# Side-chain swaps in a nanobody against a Legionellales UPF0235 protein

The target was UPF0235 protein A3E88_03555, from Legionellales bacterium RIFCSPHIGHO2_12_FULL_35_11, and the binder was a nanobody of 122 residues. All structures and binding effects described here were computed, not measured, and may be mistaken.

Target sequence: MKSDLQLKIYLQPGAKKSEIVGKHGECVKIKVQSQPVDGKANEALINFLSEKFSIAKSSISITAGLKSRFKTICIKNCDEQCGIQIQKILNGEL

Starting nanobody: QVQLQESGGGLVQAGGSLRLSCAASGSISRSDAMGWYRQAPGKEREFVATITRGGSTDYADSVKGRFTISRDNAKNTVYLQMNSLKPEDTAVYYCAVAKALGGPVISRPAYWGQGTQVTVSS

Here is the predicted structure of the unmutated complex.
């Protein structure tokens, strides 16, 4: 069975560079280098996650919070090893 | 582990309402969420809504304001109240338990029900 992974993100646009900052409540805080407008910030987030997790952009969608800093991200077709790698990246182990 | 049984699906006219129920048997961790996903013909399964044991909710933007998820922790049952239904909401609706991976930031739907059909006619 194909499996999806859900991530809870607190997104901060307008940063000098994109980076994973750390835990922010029940989210992970991510800064992105983008103009502080919803469409640009969302695009920058997807690009950053695609590069950081080494997964296709088409596997990443924002399922909730398109106009909010609090975002729910779905990563489609993310098998067990994909999930372990993402968990390690978000926890700073890689 | 966990077994999930959906009910409440059916045929409804556009603009109408429907309430789905999902009863869970087995143990659900305090950090795990219960929720609903749906799959329309020819499309991939998509997130609809989740609720944690503590009552924190999350909704796909496409259903926000129309659907309400709720939970009865004593009965291990989750509900999805669907109002203002549209033909685009036609899908098989699956109940799921999403297991947290090392905390609430990351979760994975791990247990699935059999699905219940919702058909919204124009």

Residues are numbered sequentially along each chain, not by an antibody scheme. The site took in the target's N-terminal strand, neighbouring strands and loops, and its C-terminal helix. The nanobody's third complementarity-determining region, CDR3, lay against the strand and helix, while CDR2 and framework residues met the surface around target Thr63, Thr72 and Lys76. Each trial made one swap in the running best, which at first was the starting design.

## Trial 1: Y59F

In this binder, Y59F was predicted to leave binding about the same, and it was not kept. Tyr59, in CDR2, only grazed target Ala64, as did phenylalanine. The hydroxyl that distinguishes them apparently did little at the interface.

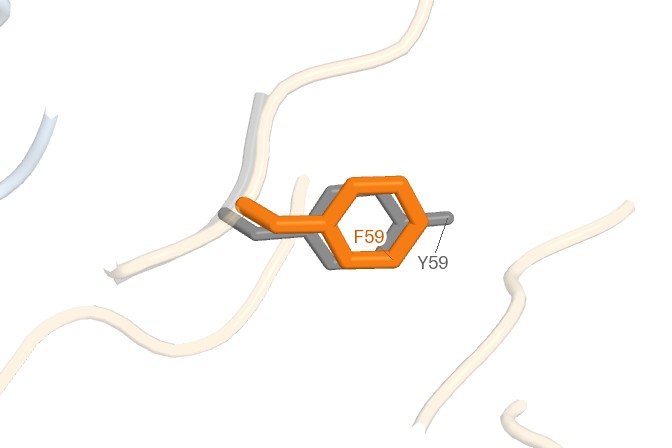
Close-up of Y59F, with no target residue near enough to draw; close-ups show the old side chain in gray, the new one in orange and target residues in blue. In every panel, a dashed line is a polar contact in that particular model; the description keeps to bonds found in a majority of the models.

## Trial 2: R108W

After R108W, the binder showed a predicted loss in affinity, so arginine stayed. Arg108, in CDR3, packed against target Leu5 and hydrogen-bonded to Ser3 and the backbone of Cys78 and Asp79. Tryptophan could not be placed with confidence. Its rigid ring probably could not replace a flexible side chain tipped with several hydrogen-bond donors.

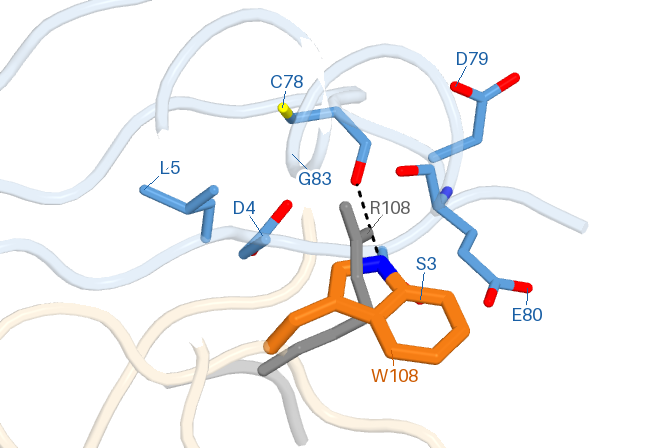
Close-up of R108W with target Ser3, Leu5, Cys78 and Asp79.

## Trial 3: V105M

All told, the V105M variant was predicted to bind more strongly, and it became the running best. Val105, in CDR3, made a backbone-to-backbone hydrogen bond with target Lys8 and packed against Cys27 and Val28. Methionine had the same partners, so the contacts did not explain the gain, although a longer, more pliable side chain may have fitted them better.

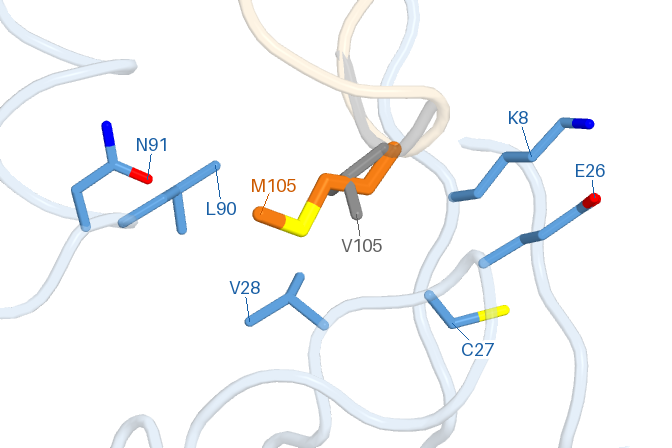
Close-up of V105M with target Lys8, Cys27 and Val28.

## Trial 4: D58W

In this binder, D58W sharply reduced predicted binding and was discarded. Asp58, in CDR2, hydrogen-bonded to Thr72 on a target strand, whereas the position of tryptophan was uncertain. A short carboxylate is a good acceptor for a threonine hydroxyl. The large ring probably gave up that bond and may also have crowded the site.

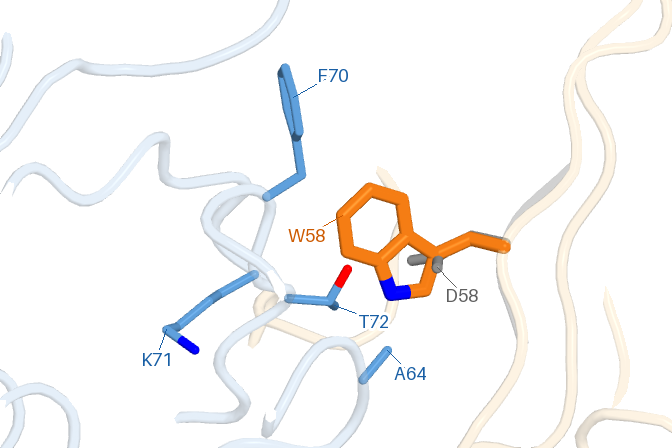
Close-up of D58W, with the variant laid onto the earlier design's pose, near target Ala64, Phe70, Lys71 and Thr72.

## Trial 5: R108S

After R108S, computed affinity fell below that of the running best, and the swap was dropped. No reliable placement emerged for serine in this CDR3 position. Although polar, it was probably too short to cover target Leu5 and reach the backbone of Cys78 and Asp79 as arginine did.

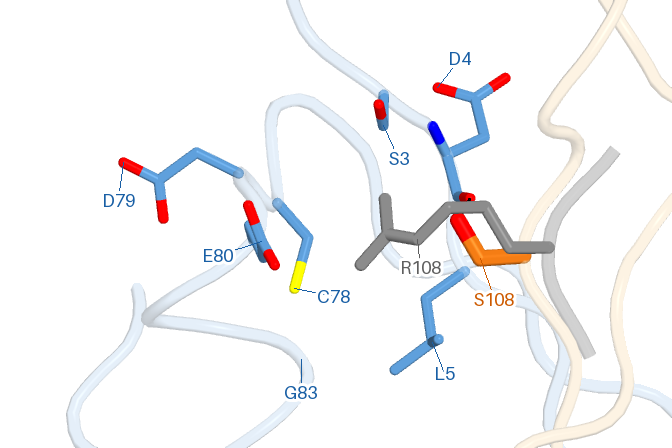
Close-up of R108S with target Ser3, Leu5, Cys78 and Asp79.

## Trial 6: L101M

Overall, the L101M variant was predicted to bind much as before, so leucine remained. Residue 101, in CDR3, hydrogen-bonded through its backbone to Gln87 of the target helix with either side chain. Methionine added packing against Gly83, but an extra contact did not amount to a clear benefit.

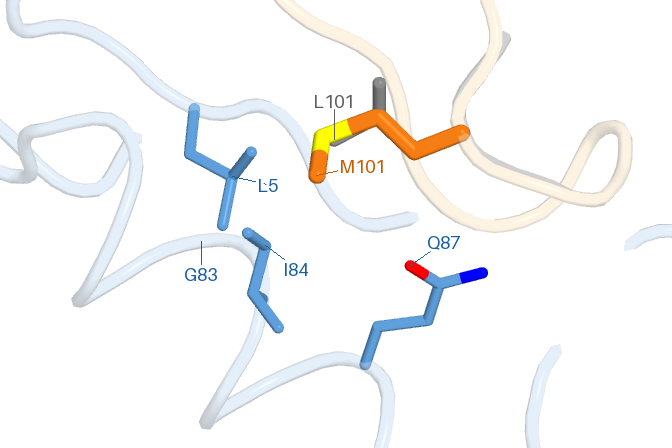
Close-up of L101M with target Gly83 and Gln87.

## Trial 7: P104S

In this binder, P104S weakened predicted binding and was set aside. Pro104, in CDR3, rested against Glu26 in a target loop, while serine had no well-defined position. Proline offers a nonpolar ring and restricts the backbone, so the swap may have both removed packing and loosened CDR3.

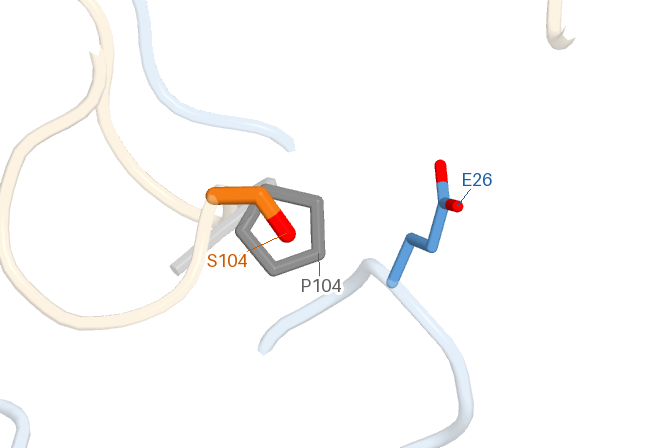
Close-up of P104S with target Glu26.

## Trial 8: R108G

After R108G, the binder showed a large predicted loss in affinity, and arginine again stayed. The model could not settle where Gly108 lay. Glycine has no side chain to pack on target Leu5 or bond to the nearby loops, and its added backbone freedom may have deepened the loss.

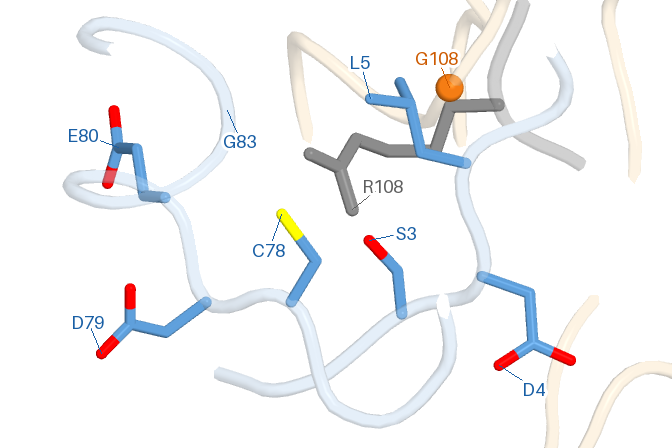
Close-up of R108G with target Ser3, Leu5, Cys78 and Asp79.

## Trial 9: I106L

Taken as a whole, the I106L variant was predicted to bind more tightly, and it became the running best, with Met105 retained. Ile106, in CDR3, sat between Leu5 and Leu7 of the target strand and Gln87 and Leu90 of the helix. Leucine kept these partners and also reached target Ile86. It branches farther from the backbone than isoleucine, which perhaps suited this largely hydrophobic pocket.

Elsewhere, binder Phe47 gained packing on target Gln6, while binder Asp61 and Met105 lost packing on target Leu66 and Val28, respectively.

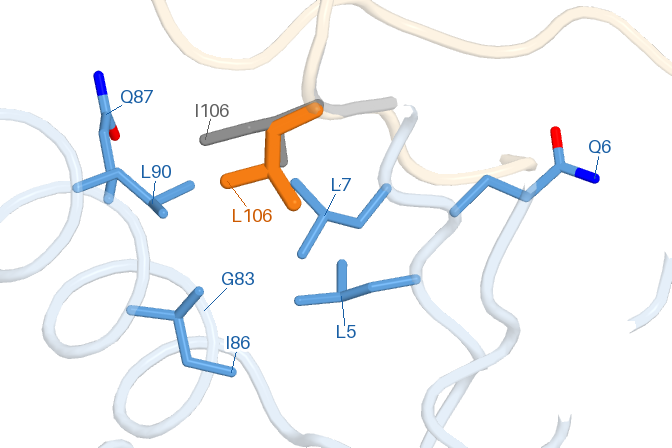
Close-up of I106L with target Leu5, Leu7, Ile86, Gln87 and Leu90.

## Trial 10: R108F

In this binder, R108F lowered predicted binding and was not adopted. Phenylalanine packed against target Ser3, Leu5, Asp79 and Glu80, but made none of arginine's hydrogen bonds. New contacts also appeared, from binder Arg45, Leu101 and Pro109 to target Lys76, Gly83 and Asp4, respectively. These gains apparently did not repay the lost polar bonds.

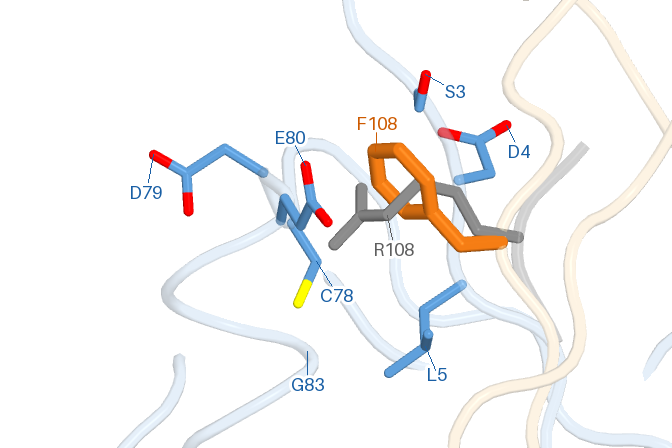
Close-up of R108F with target Ser3, Leu5, Asp79 and Glu80.

## Trial 11: R108Y

After R108Y, modelled affinity was lower than that of the running best, which stood unchanged. Tyrosine packed against target Ser3, Leu5 and Glu80, but its hydroxyl restored no hydrogen bond. Binder Glu44 and Leu101 gained packing on target Lys76 and Gly83, while binder Leu106 lost touch with target Leu90. Together, the swaps at 108 suggested that the site favored arginine's combination of reach, positive charge and hydrogen-bond donors.

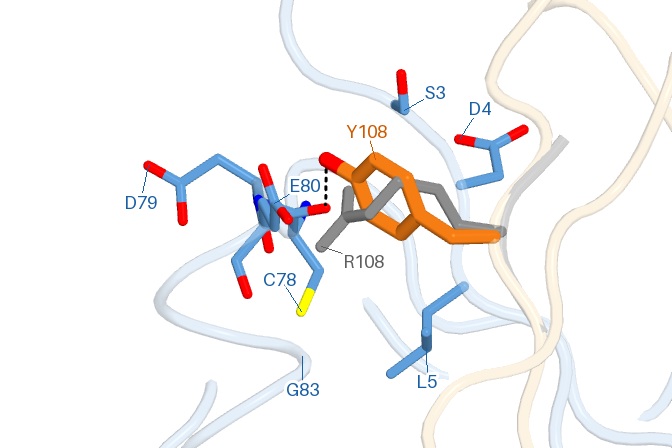
Close-up of R108Y with target Ser3, Leu5 and Glu80.

## Trial 12: R53Y

On balance, the R53Y variant bound no differently in the prediction, and it was not carried forward. Neither arginine nor tyrosine at this CDR2 position made a lasting contact with the target, which probably explained the tolerance. Binder Phe47 lost its packing on target Gln6 without evident cost.

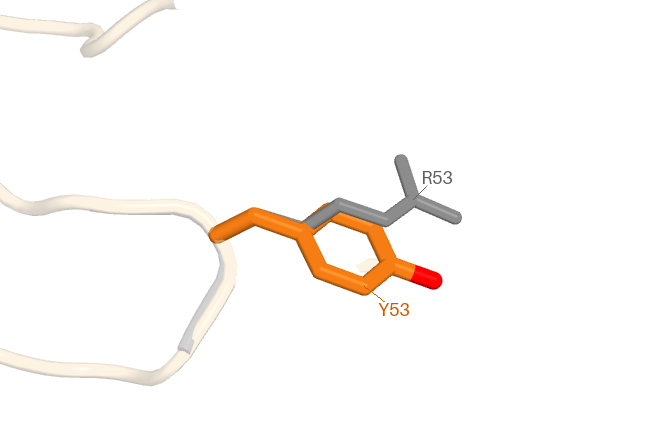
Close-up of R53Y, with no target residue near enough to draw.

## Trial 13: S107Y

In this binder, S107Y boosted predicted binding, and it joined Met105 and Leu106 in the running best. Serine and tyrosine at this CDR3 position both made a backbone-to-backbone hydrogen bond with target Gln6, so the contacts left the gain unexplained. One possibility was that tyrosine, which is common in β-strands, steadied the extended shape needed to pair with the target strand.

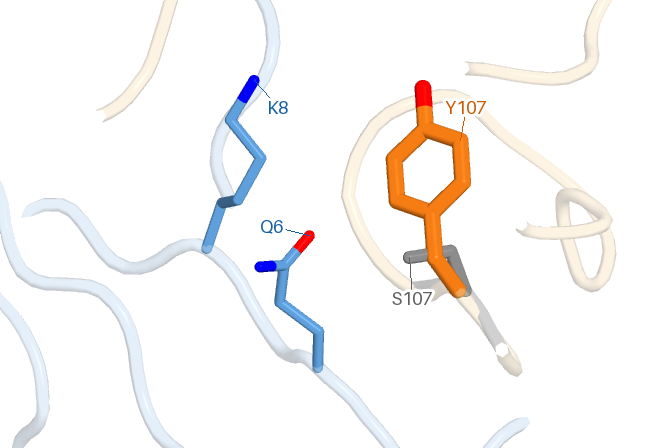
Close-up of S107Y with target Gln6 and Lys8.

## Trial 14: M105Y

After M105Y, the binder showed a predicted gain in affinity, and tyrosine replaced methionine in the running best. Met105 had bonded to the backbone of target Lys8 and packed against Cys27. Tyr105 kept these contacts, added packing on Lys8, Lys23, Val28 and Leu90, and hydrogen-bonded to Asn91. Binder Pro104 also gained packing on target Lys23, and the backbone bond from binder Leu101 to target Gln87 reappeared.

The progression from valine through methionine to tyrosine suggested room for a longer side chain here. The ring could cover nonpolar surface while its hydroxyl reached a polar partner on the helix.

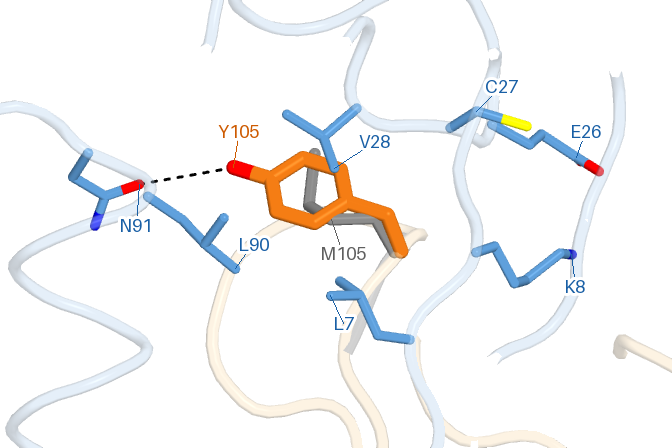
Close-up of M105Y with target Lys8, Cys27, Val28, Leu90 and Asn91.

## Trial 15: S56V

All told, the S56V variant was expected to bind about as well as the running best, and serine stayed. Ser56, in CDR2, hydrogen-bonded to target Glu26, whereas valine packed against it. The two kinds of contact appeared roughly interchangeable here.

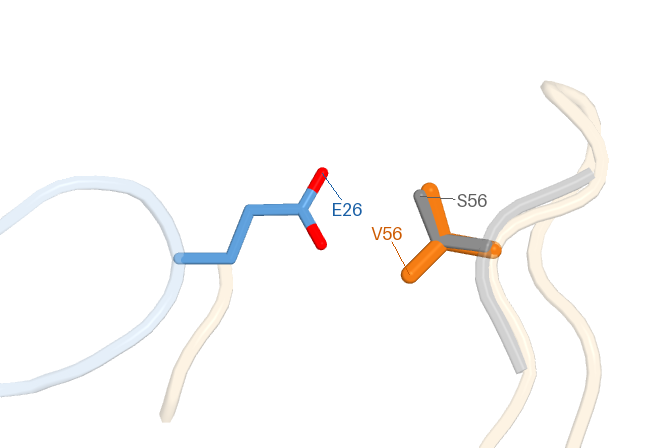
Close-up of S56V with target Glu26.

## Trial 16: P109L

In this binder, P109L made little difference to predicted binding and was not retained. Pro109, in CDR3, only brushed target Asp4. Leucine, which unlike proline has a backbone NH, formed a backbone-to-backbone hydrogen bond with Asp4 and packed against it. However, binder Phe47 shifted its packing from target Gln6 to Thr63 and Ala64, and binder Asp61 lost its backbone bond to Thr63. The gains and losses may have cancelled.

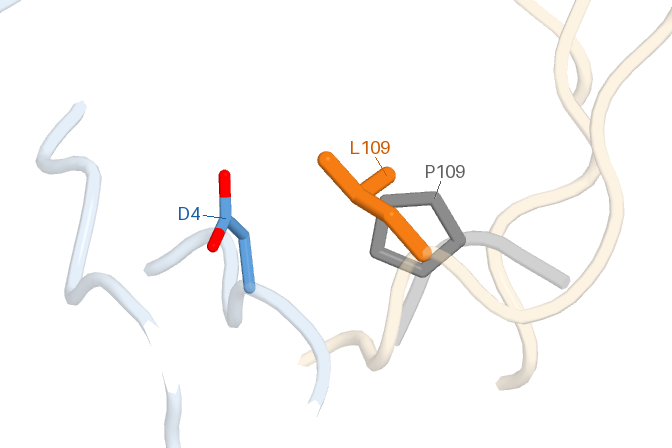
Close-up of P109L with target Asp4.

## Trial 17: L106Y

After L106Y, predicted affinity fell far below that of the running best, so leucine was kept. Tyrosine touched the same target pocket residues as leucine and added a hydrogen bond to the backbone of Gly83. Its binder neighbour Tyr105, however, lost both its packing on target Leu90 and its bond to Asn91. The ring was probably too bulky for the pocket and pushed the adjoining part of CDR3 away from the helix.

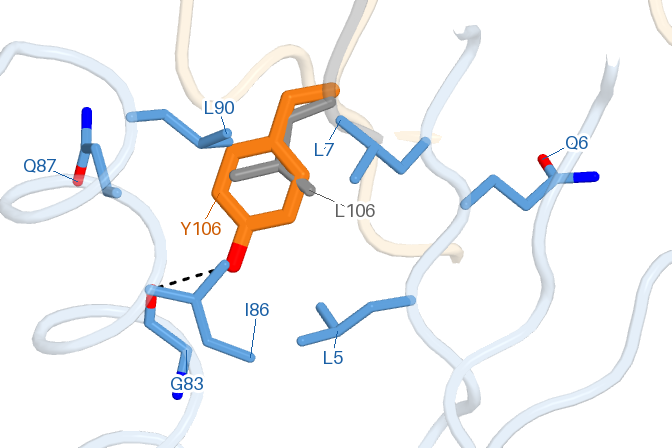
Close-up of L106Y with target Leu5, Leu7, Gly83, Ile86, Gln87 and Leu90.

## The final design

The best design overall came from trial 14 and differed from the start by V105Y, I106L and S107Y, all in CDR3. It was predicted to bind far better than the starting nanobody, and its interface was modelled with confidence.

Final nanobody: QVQLQESGGGLVQAGGSLRLSCAASGSISRSDAMGWYRQAPGKEREFVATITRGGSTDYADSVKGRFTISRDNAKNTVYLQMNSLKPEDTAVYYCAVAKALGGPYLYRPAYWGQGTQVTVSS

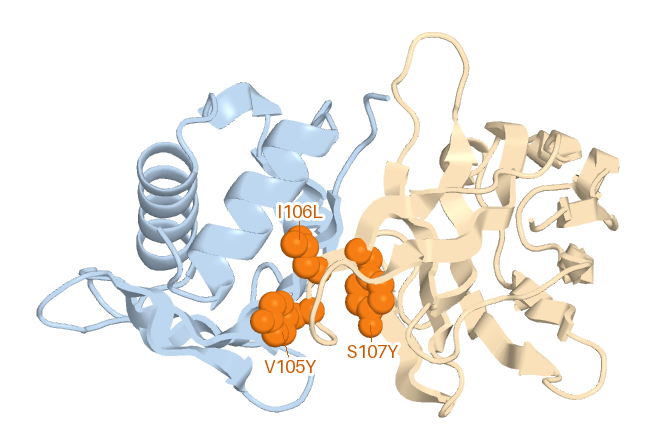
The whole final complex, with the target in pale blue, the binder in pale orange and the side chains that differ from the start as orange spheres.

## What this target wants from a binder

The predictions favored a CDR3 whose backbone paired with target Gln6 and Lys8, and whose side chains each suited their own surroundings. Binder position 105 did best with tyrosine, whose ring and hydroxyl reached from target Cys27 and Val28 to Leu90 and Asn91. Position 106 called for a medium-sized aliphatic residue, with leucine the best of those tried in the pocket between strand and helix. Tyrosine was preferred to serine at 107, for reasons that remained unclear.

The predictions also favored keeping binder Arg108 for its bonds to target Ser3, Cys78 and Asp79, Asp58 for its bond to Thr72, and Pro104 against Lys23 and Glu26. Binder framework residues Tyr37, Glu44, Phe47 and Asp61 contributed contacts, including a salt bridge from Glu44 to target Lys76, but were never swapped. Binder positions 53, 56, 59, 101 and 109 each tolerated the swap tried, without clear gain.

The changes to avoid, according to these predictions, were tryptophan at 58, serine at 104, tyrosine at 106, and small or aromatic residues at 108. Added bulk seemed useful where there was room for it, and costly where it displaced established hydrogen bonds.